The starting design is a 117-residue nanobody directed at a bacterial 1,4-alpha-glucan branching enzyme, and the modelling cannot say with confidence how it sits on that target. Every structure and every effect on binding described here is computed, not measured.

Starting design: QLQLVESGGGLVQAGGSLRLSCTASGSAYDMGWFRQGPGKEREFVASIEYINGRTYYVDSVKGRFTISRDNAKNTLYLQMNSLKSEDTAVYYCAATGGIFSNIFDHWGKGTRVTVSS

Target, possibly a single domain of the enzyme: MAEGKTTVDHDAIRKWVESRGGSPSRVKGTGGKSDAGLLRVDFGPAEEGLEKISWTEFFETFERNKLAFLYQDEDDSRFNKLIRRDGK

Folding the sequences together gives this model.
Amino acid sequence: MAEGKTTVDHDAIRKWVESRGGSPSRVKGTGGKSDAGLLRVDFGPAEEGLEKISWTEFFETFERNKLAFLYQDEDDSRFNKLIRRDGK
Amino acid sequence: QLQLVESGGGLVQAGGSLRLSCTASGSAYDMGWFRQGPGKEREFVASIEYINGRTYYVDSVKGRFTISRDNAKNTLYLQMNSLKSEDTAVYYCAATGGIFSNIFDHWGKGTRVTVSS
Repeated sequence: MAEGKTTVDHDAIRKWVESRGGSPSRVKGTGGKSDAGLLRVDFGPAEEGLEKISWTEFFETFERNKLAFLYQDEDDSRFNKLIRRDGK
Repeated sequence: QLQLVESGGGLVQAGGSLRLSCTASGSAYDMGWFRQGPGKEREFVASIEYINGRTYYVDSVKGRFTISRDNAKNTLYLQMNSLKSEDTAVYYCAATGGIFSNIFDHWGKGTRVTVSS
């Protein structure tokens, strides 16, 4: 797949996000003891409705839910989505 | 609750066109198309954001495929022009289930597109 890439590599995800000024986040009001909630990446000034989390929290939930990171490796693209690793 | 039903697949000659449809039976937010070719993993094709209508395409289809959405009909479209044999795949509709959700976790069963040379 040429430009739509999927990865589960934590370092690759972090580098892609941070190189574009992004940070790991969750949707406010989601999350609990074992789950950081609905994961997001936030690229701008803090957006209402999101709250920042650590990469540790992000990746713990990412692995628990067996997610993969879909992104575009074009210059300055901020397109990203999460999908399940088993395609379900 | 949310169900996605694709249609419009079929057999088409290389260089031809086809339009796929995906009708949603509930609230769908961000929507997109993925495809799975023979012996390949499922791959991203195109998506459209709910809030701002921004579209994204994999480079191999840019200029040939157009994603669009008709809110009145709750239907997503993929117009596929200048089709190539490499576009042969089962095409899947996907959607996020919440306005802030970033996970495509609702999927259709797919519609088959075969491009003959």

Residues are numbered sequentially along each chain, not by an antibody scheme. All changes are in the binder, and each trial is built on and compared with the current lead, initially the starting design.

Trial 1 makes Phe100Glu in CDR3, the third antigen-binding loop, and predicted affinity holds about level. Phe100 has no dependable placement, whereas Glu100 rests against the target's Val27 and Leu38 and hydrogen bonds through its backbone to Arg40. These contacts bring no clear advantage, so the starting design stays.

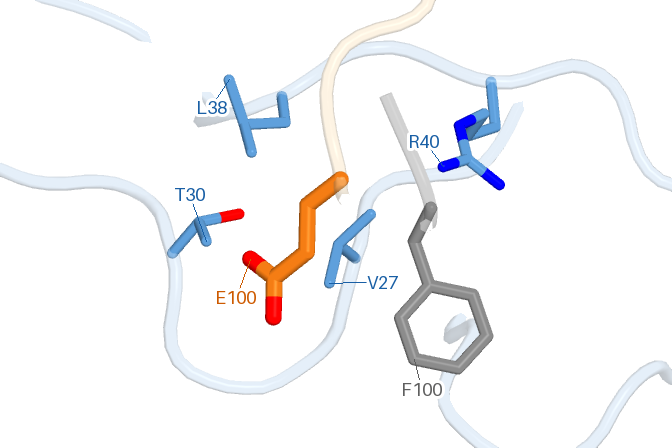
Phe100Glu near target Val27, Leu38 and Arg40, with the old side chain gray, the new one orange and target residues blue. In every panel, a dashed line is a polar contact in that particular model; only those that persist from model to model count as bonds in the text.

Trial 2, Tyr56Thr in the strand following CDR2, is predicted to weaken binding. Neither version settles reliably on the target. Losing the broad aromatic ring may matter, but there are no trustworthy contacts to compare.

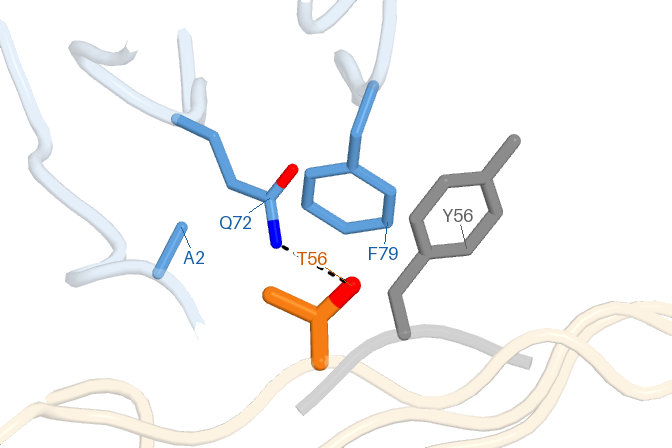
Tyr56Thr with target Ala2, Gln72 and Phe79.

In trial 3, Thr96Ala at the start of CDR3, predicted affinity falls. Alanine lacks threonine's hydroxyl and methyl groups, but with the complex uncertain before and after, the cause is unresolved.

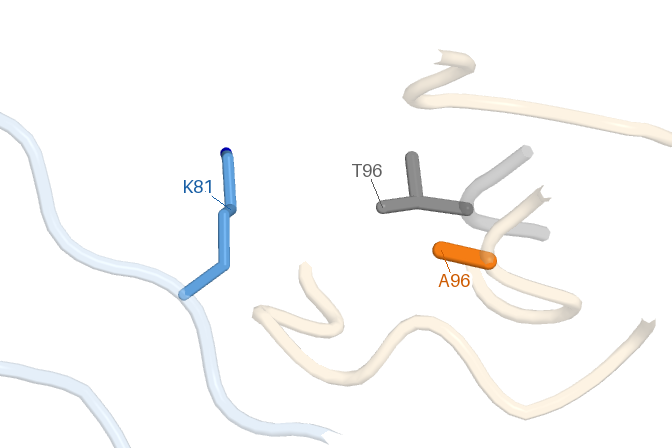
Thr96Ala beside target Lys81.

Trial 4 makes Phe100Leu, which is predicted to strengthen binding. The previously uncertain position now lies against the target's Val27, with a hydrogen bond from its backbone to Arg40. Glutamate makes that bond too, so the gain more likely reflects how a compact, nonpolar side chain fits beside valine. This variant becomes the current lead.

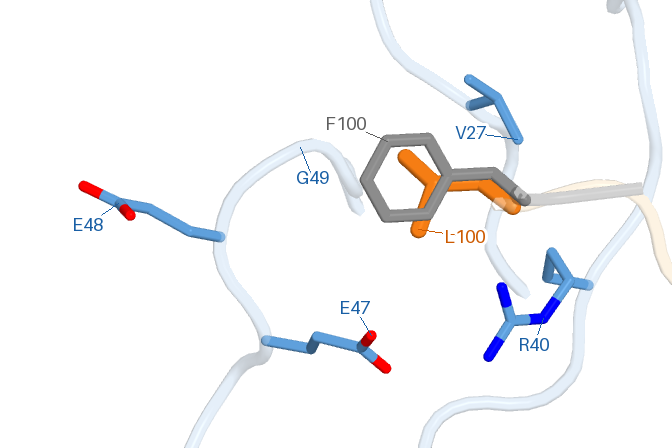
Phe100Leu among target Val27, Arg40 and Gly49.

With Phe104Lys in CDR3, trial 5, predicted affinity drops sharply. Phe104 lies against the target's Lys81 and Ile83 and shares a backbone hydrogen bond with Leu82, as neighbouring strands do. The lysine variant has no reliable placement. It plausibly suffers both from losing the ring and from bringing a positive charge near Lys81.

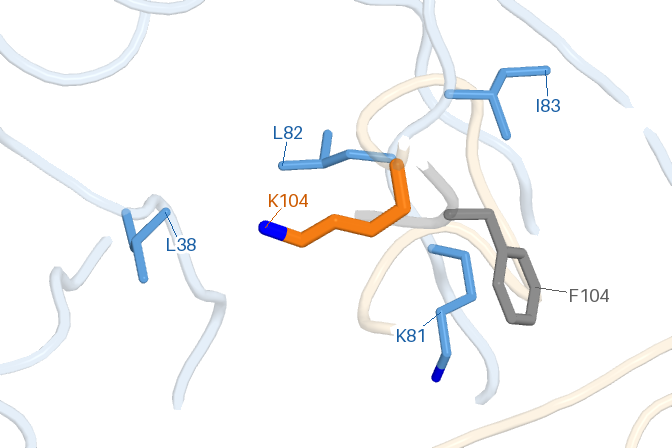
Phe104Lys, laid onto the earlier design's pose, with target Lys81, Leu82 and Ile83.

Trial 6 changes the adjacent residue, Ile103Leu, and is predicted to boost binding greatly. Isoleucine touches the target's Leu67 and Leu82, while leucine touches Leu82 and Ile83. Elsewhere, binder Phe34 gains contact with target Ile83, and binder Asp59 is no longer close to the like-charged target Glu74, although binder Asn102 loses a hydrogen bond to target Lys81. Moving the side chain's branch one carbon outward may let the whole nanobody seat better. The change joins Phe100Leu in the current lead.

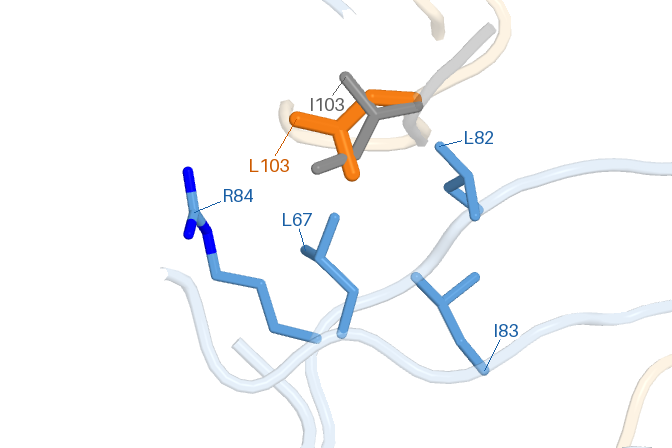
Ile103Leu with target Leu67, Leu82 and Ile83.

Phe104Gln, trial 7, is predicted to weaken binding severely. The ring's contacts with target Lys81 and Ile83 again give way to an uncertain complex. Glutamine is neutral, so repulsion cannot explain both results here, and the loss of a large hydrophobic surface is the likelier common cause.

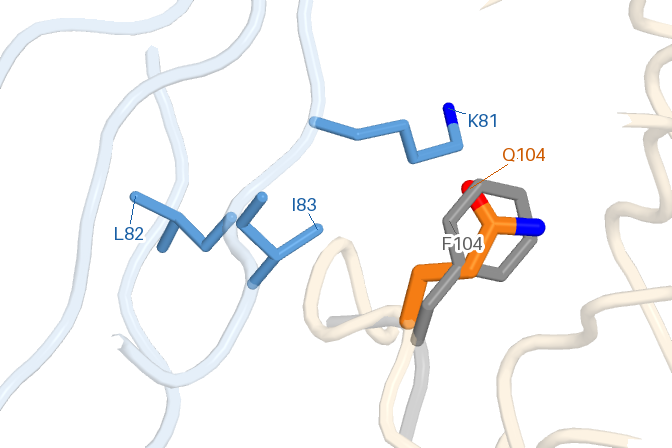
Phe104Gln beside target Lys81, Leu82 and Ile83.

Trial 8 combines Tyr56Arg with Asp105Leu, late in CDR3, and predicted affinity decreases. Arg56 keeps tyrosine's contact with target Phe79 and adds a hydrogen bond to Gln72. Asp105 only grazes target Lys88, and Leu105 finds no lasting partner. An extra hydrogen bond thus guarantees no gain, though this trial alone cannot assign the loss to either change.

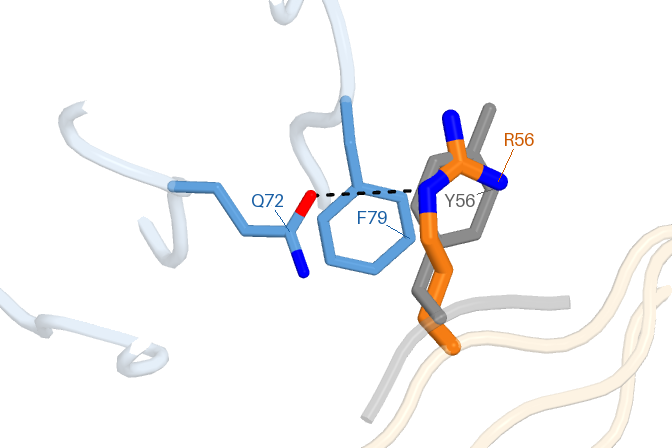
Tyr56Arg with target Gln72 and Phe79.

In trial 9, Asp30Glu in CDR1, predicted affinity falls steeply. Asp30 sits against the target's Lys81 and forms a salt bridge with it, while the glutamate variant cannot be placed with confidence. The charge is unchanged, which suggests that this pairing depends on reach and has little room for an extra methylene.

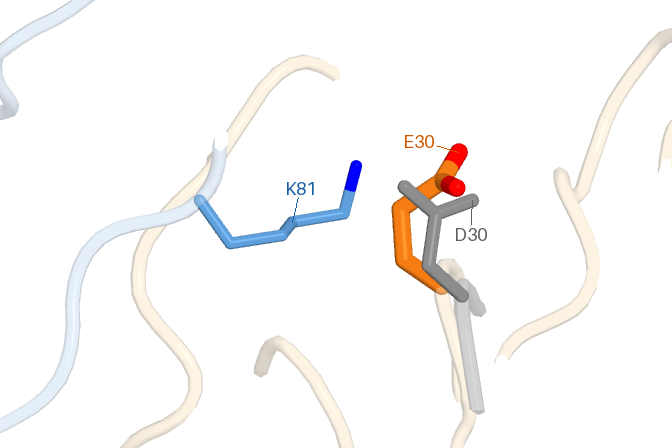
Asp30Glu beside target Lys81.

Trial 10, Leu103Gly, is predicted to diminish binding greatly. Leucine covers the target's Leu82 and Ile83, and without it the nanobody has no well-defined position. Glycine removes the hydrophobic side chain and probably also loosens the backbone where it meets the target strand.

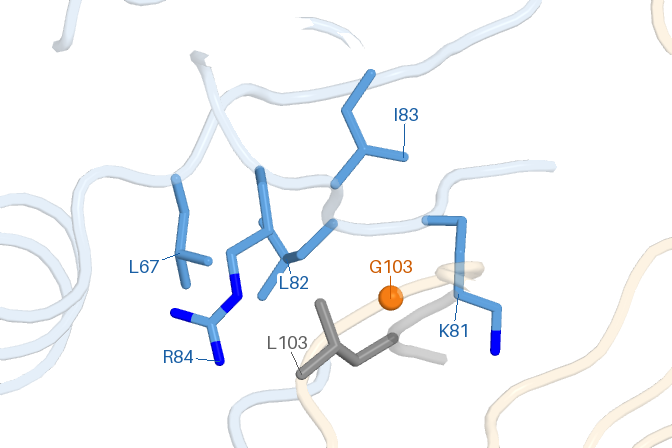
Leu103Gly with target Leu67, Leu82 and Ile83.

Trial 11 pairs Ile51Ser in CDR2 with Ile99Pro in CDR3, and predicted affinity rises. Neither position touches the target consistently, before or after, so contacts do not explain the gain. Proline might stiffen the loop and serine might suit an exposed site, but their contributions cannot be separated. Both are carried into the current lead.

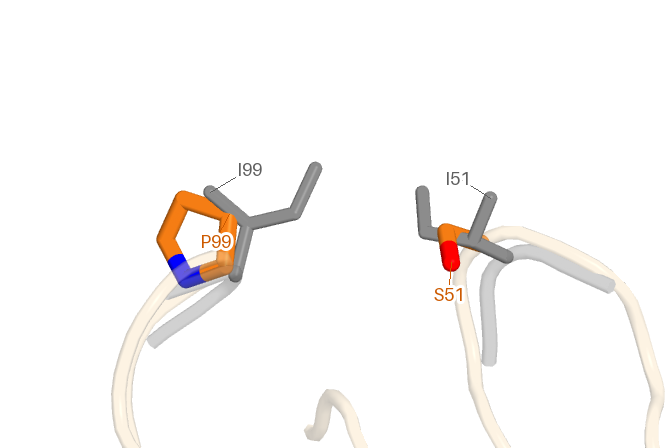
Ile51Ser and Ile99Pro, with no target residue near enough to be drawn.

Leu103Thr, trial 12, is predicted to weaken binding. Threonine retains leucine's contact with target Leu82 but loses Ile83. Binder Asn102 gains a hydrogen bond to target Lys81, and binder Asp105 a salt bridge to target Arg84, yet these polar additions apparently fail to replace the hydrophobic fit.

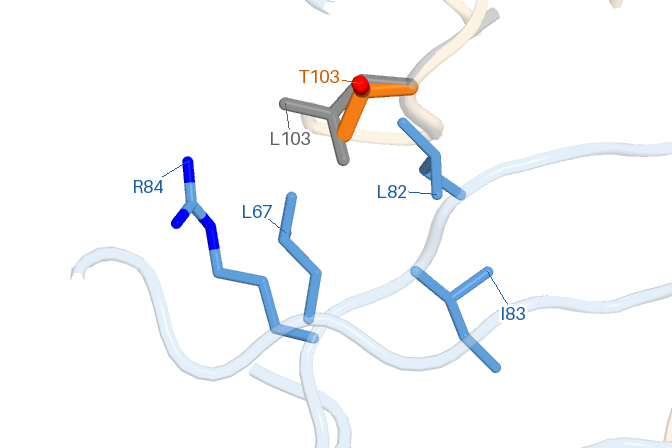
Leu103Thr with target Leu82, Ile83 and Arg84.

Trial 13 makes Asp105Leu alone, and predicted affinity is essentially unchanged. The glancing contact with target Lys88 disappears, leucine gains no stable partner, and binder Thr96 now touches target Lys81. The change is not kept. Its neutrality points to Tyr56Arg as the likely cost in trial 8, although the lead has changed in between.

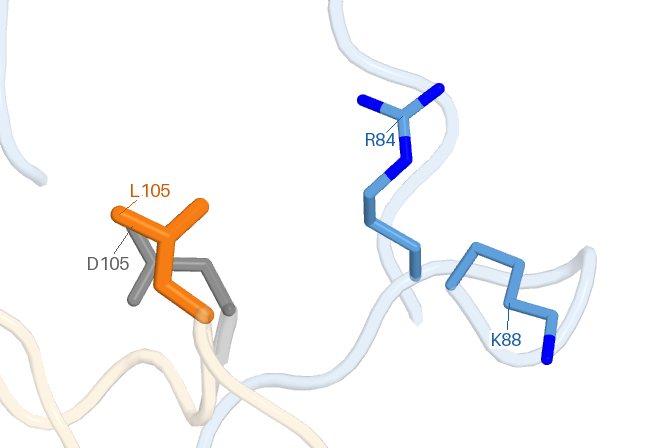
Asp105Leu near target Arg84 and Lys88.

With Asn102Trp in CDR3, trial 14, predicted affinity decreases sharply. Both residues touch the target's Arg40 and Lys81 and pair backbone to backbone with Leu82. Asparagine also hydrogen bonds to target Asn80, whereas tryptophan presses against that residue and bonds to its backbone. Such similar contacts do not account for so large a loss, though the bulky indole may strain a site suited to a small amide.

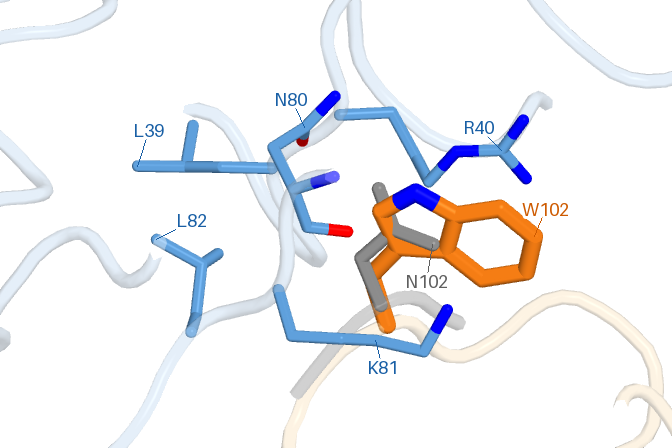
Asn102Trp among target Arg40, Asn80, Lys81 and Leu82.

Trial 15 joins Ser47His, in the framework just before CDR2, with Leu103Val, and the pair is predicted to diminish binding severely. His47 touches target Phe79 as serine does. Val103 repeats threonine's pattern, keeping target Leu82 and losing Ile83, with the same polar gains elsewhere. Isoleucine, threonine and valine all branch at the beta carbon and all miss Ile83, which suggests that shape matters here. Histidine's share of the loss is unknown.

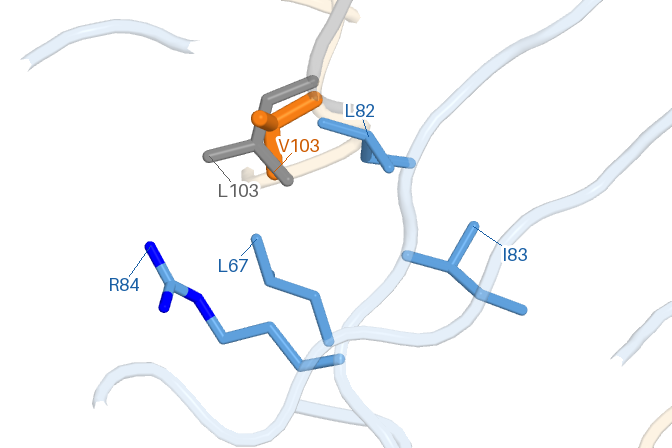
Leu103Val with target Leu82, Ile83 and Arg84.

In trial 16, Leu100Tyr, predicted affinity falls. Tyrosine preserves the contact with target Val27 and the bond from its own backbone to Arg40, but gives up leucine's contact with Gly49. Phenylalanine also trails leucine, so an aromatic ring seems a poorer fit for this spot.

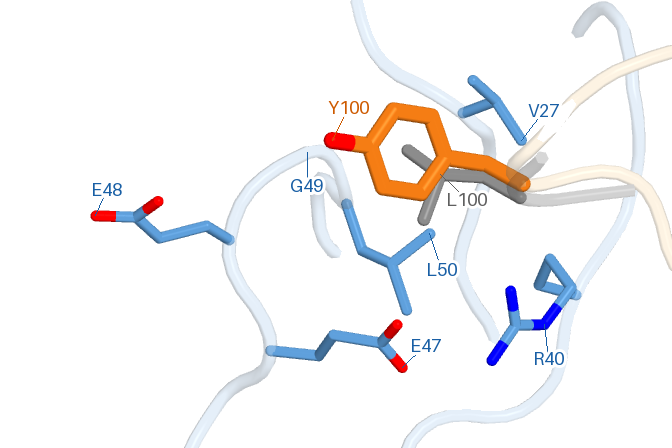
Leu100Tyr among target Val27, Arg40 and Gly49.

Trial 17, Ser47Pro with Leu100Asp, is predicted to weaken binding greatly. Pro47 still meets target Phe79, while Asp100 keeps Val27 but loses both Gly49 and the hydrogen bond to Arg40. Binder Phe44 gains contact with target Gly4, and binder Asn102 a hydrogen bond to target Lys81. Proline may distort its framework strand, and aspartate puts a charge against a nonpolar surface, so either or both could be responsible.

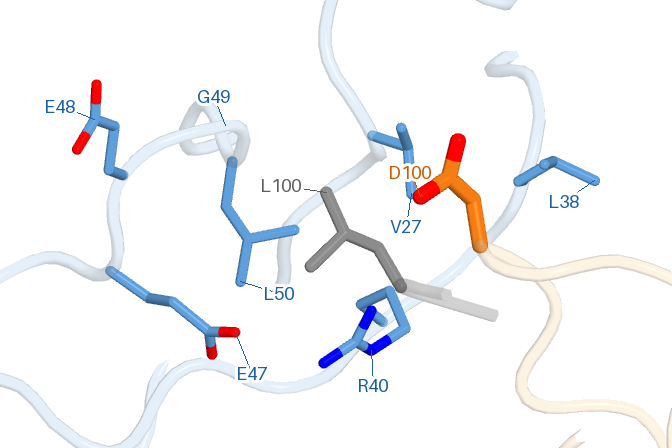
Leu100Asp with target Val27, Arg40 and Gly49.

The best design overall is the lead from trial 11, carrying Ile51Ser, Ile99Pro, Phe100Leu and Ile103Leu. Its predicted affinity is far above that of the start, and its interface is modelled with confidence.

Final design: QLQLVESGGGLVQAGGSLRLSCTASGSAYDMGWFRQGPGKEREFVASIEYSNGRTYYVDSVKGRFTISRDNAKNTLYLQMNSLKSEDTAVYYCAATGGPLSNLFDHWGKGTRVTVSS

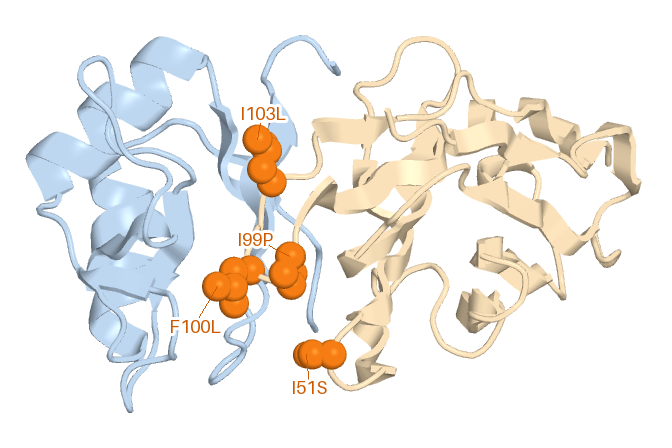
The whole final complex, with the target pale blue, the binder pale orange and side chains that differ from the start as orange spheres.

Against this target, the predictions favor a CDR3 that runs along the target strand from Asn80 to Ile83, with binder residues 102 and 104 bonding to the backbone of Leu82. The preferred binder side chains are a small amide at 102, leucine at 103 to reach both Leu82 and Ile83, and phenylalanine at 104 to cover Lys81 and Ile83. On the flanks, binder Leu100 fits against target Val27 and Gly49, and the short Asp30 pairs with target Lys81. The binder's Phe34, Phe44, Ser47 and Tyr56 extend the interface over the target's Leu70, Phe79 and Ile83. Binder Ser51 and Pro99 are favored as a pair, while position 105 accepts aspartate or leucine.

The predictions disfavor polar replacements at binder position 104, glycine or beta-branched residues at 103, tryptophan at 102, aromatic or acidic residues in place of Leu100, a longer acid at 30 and, probably, losing the ring at 56. Added hydrogen bonds and salt bridges appear a poor trade when they cost a close hydrophobic fit.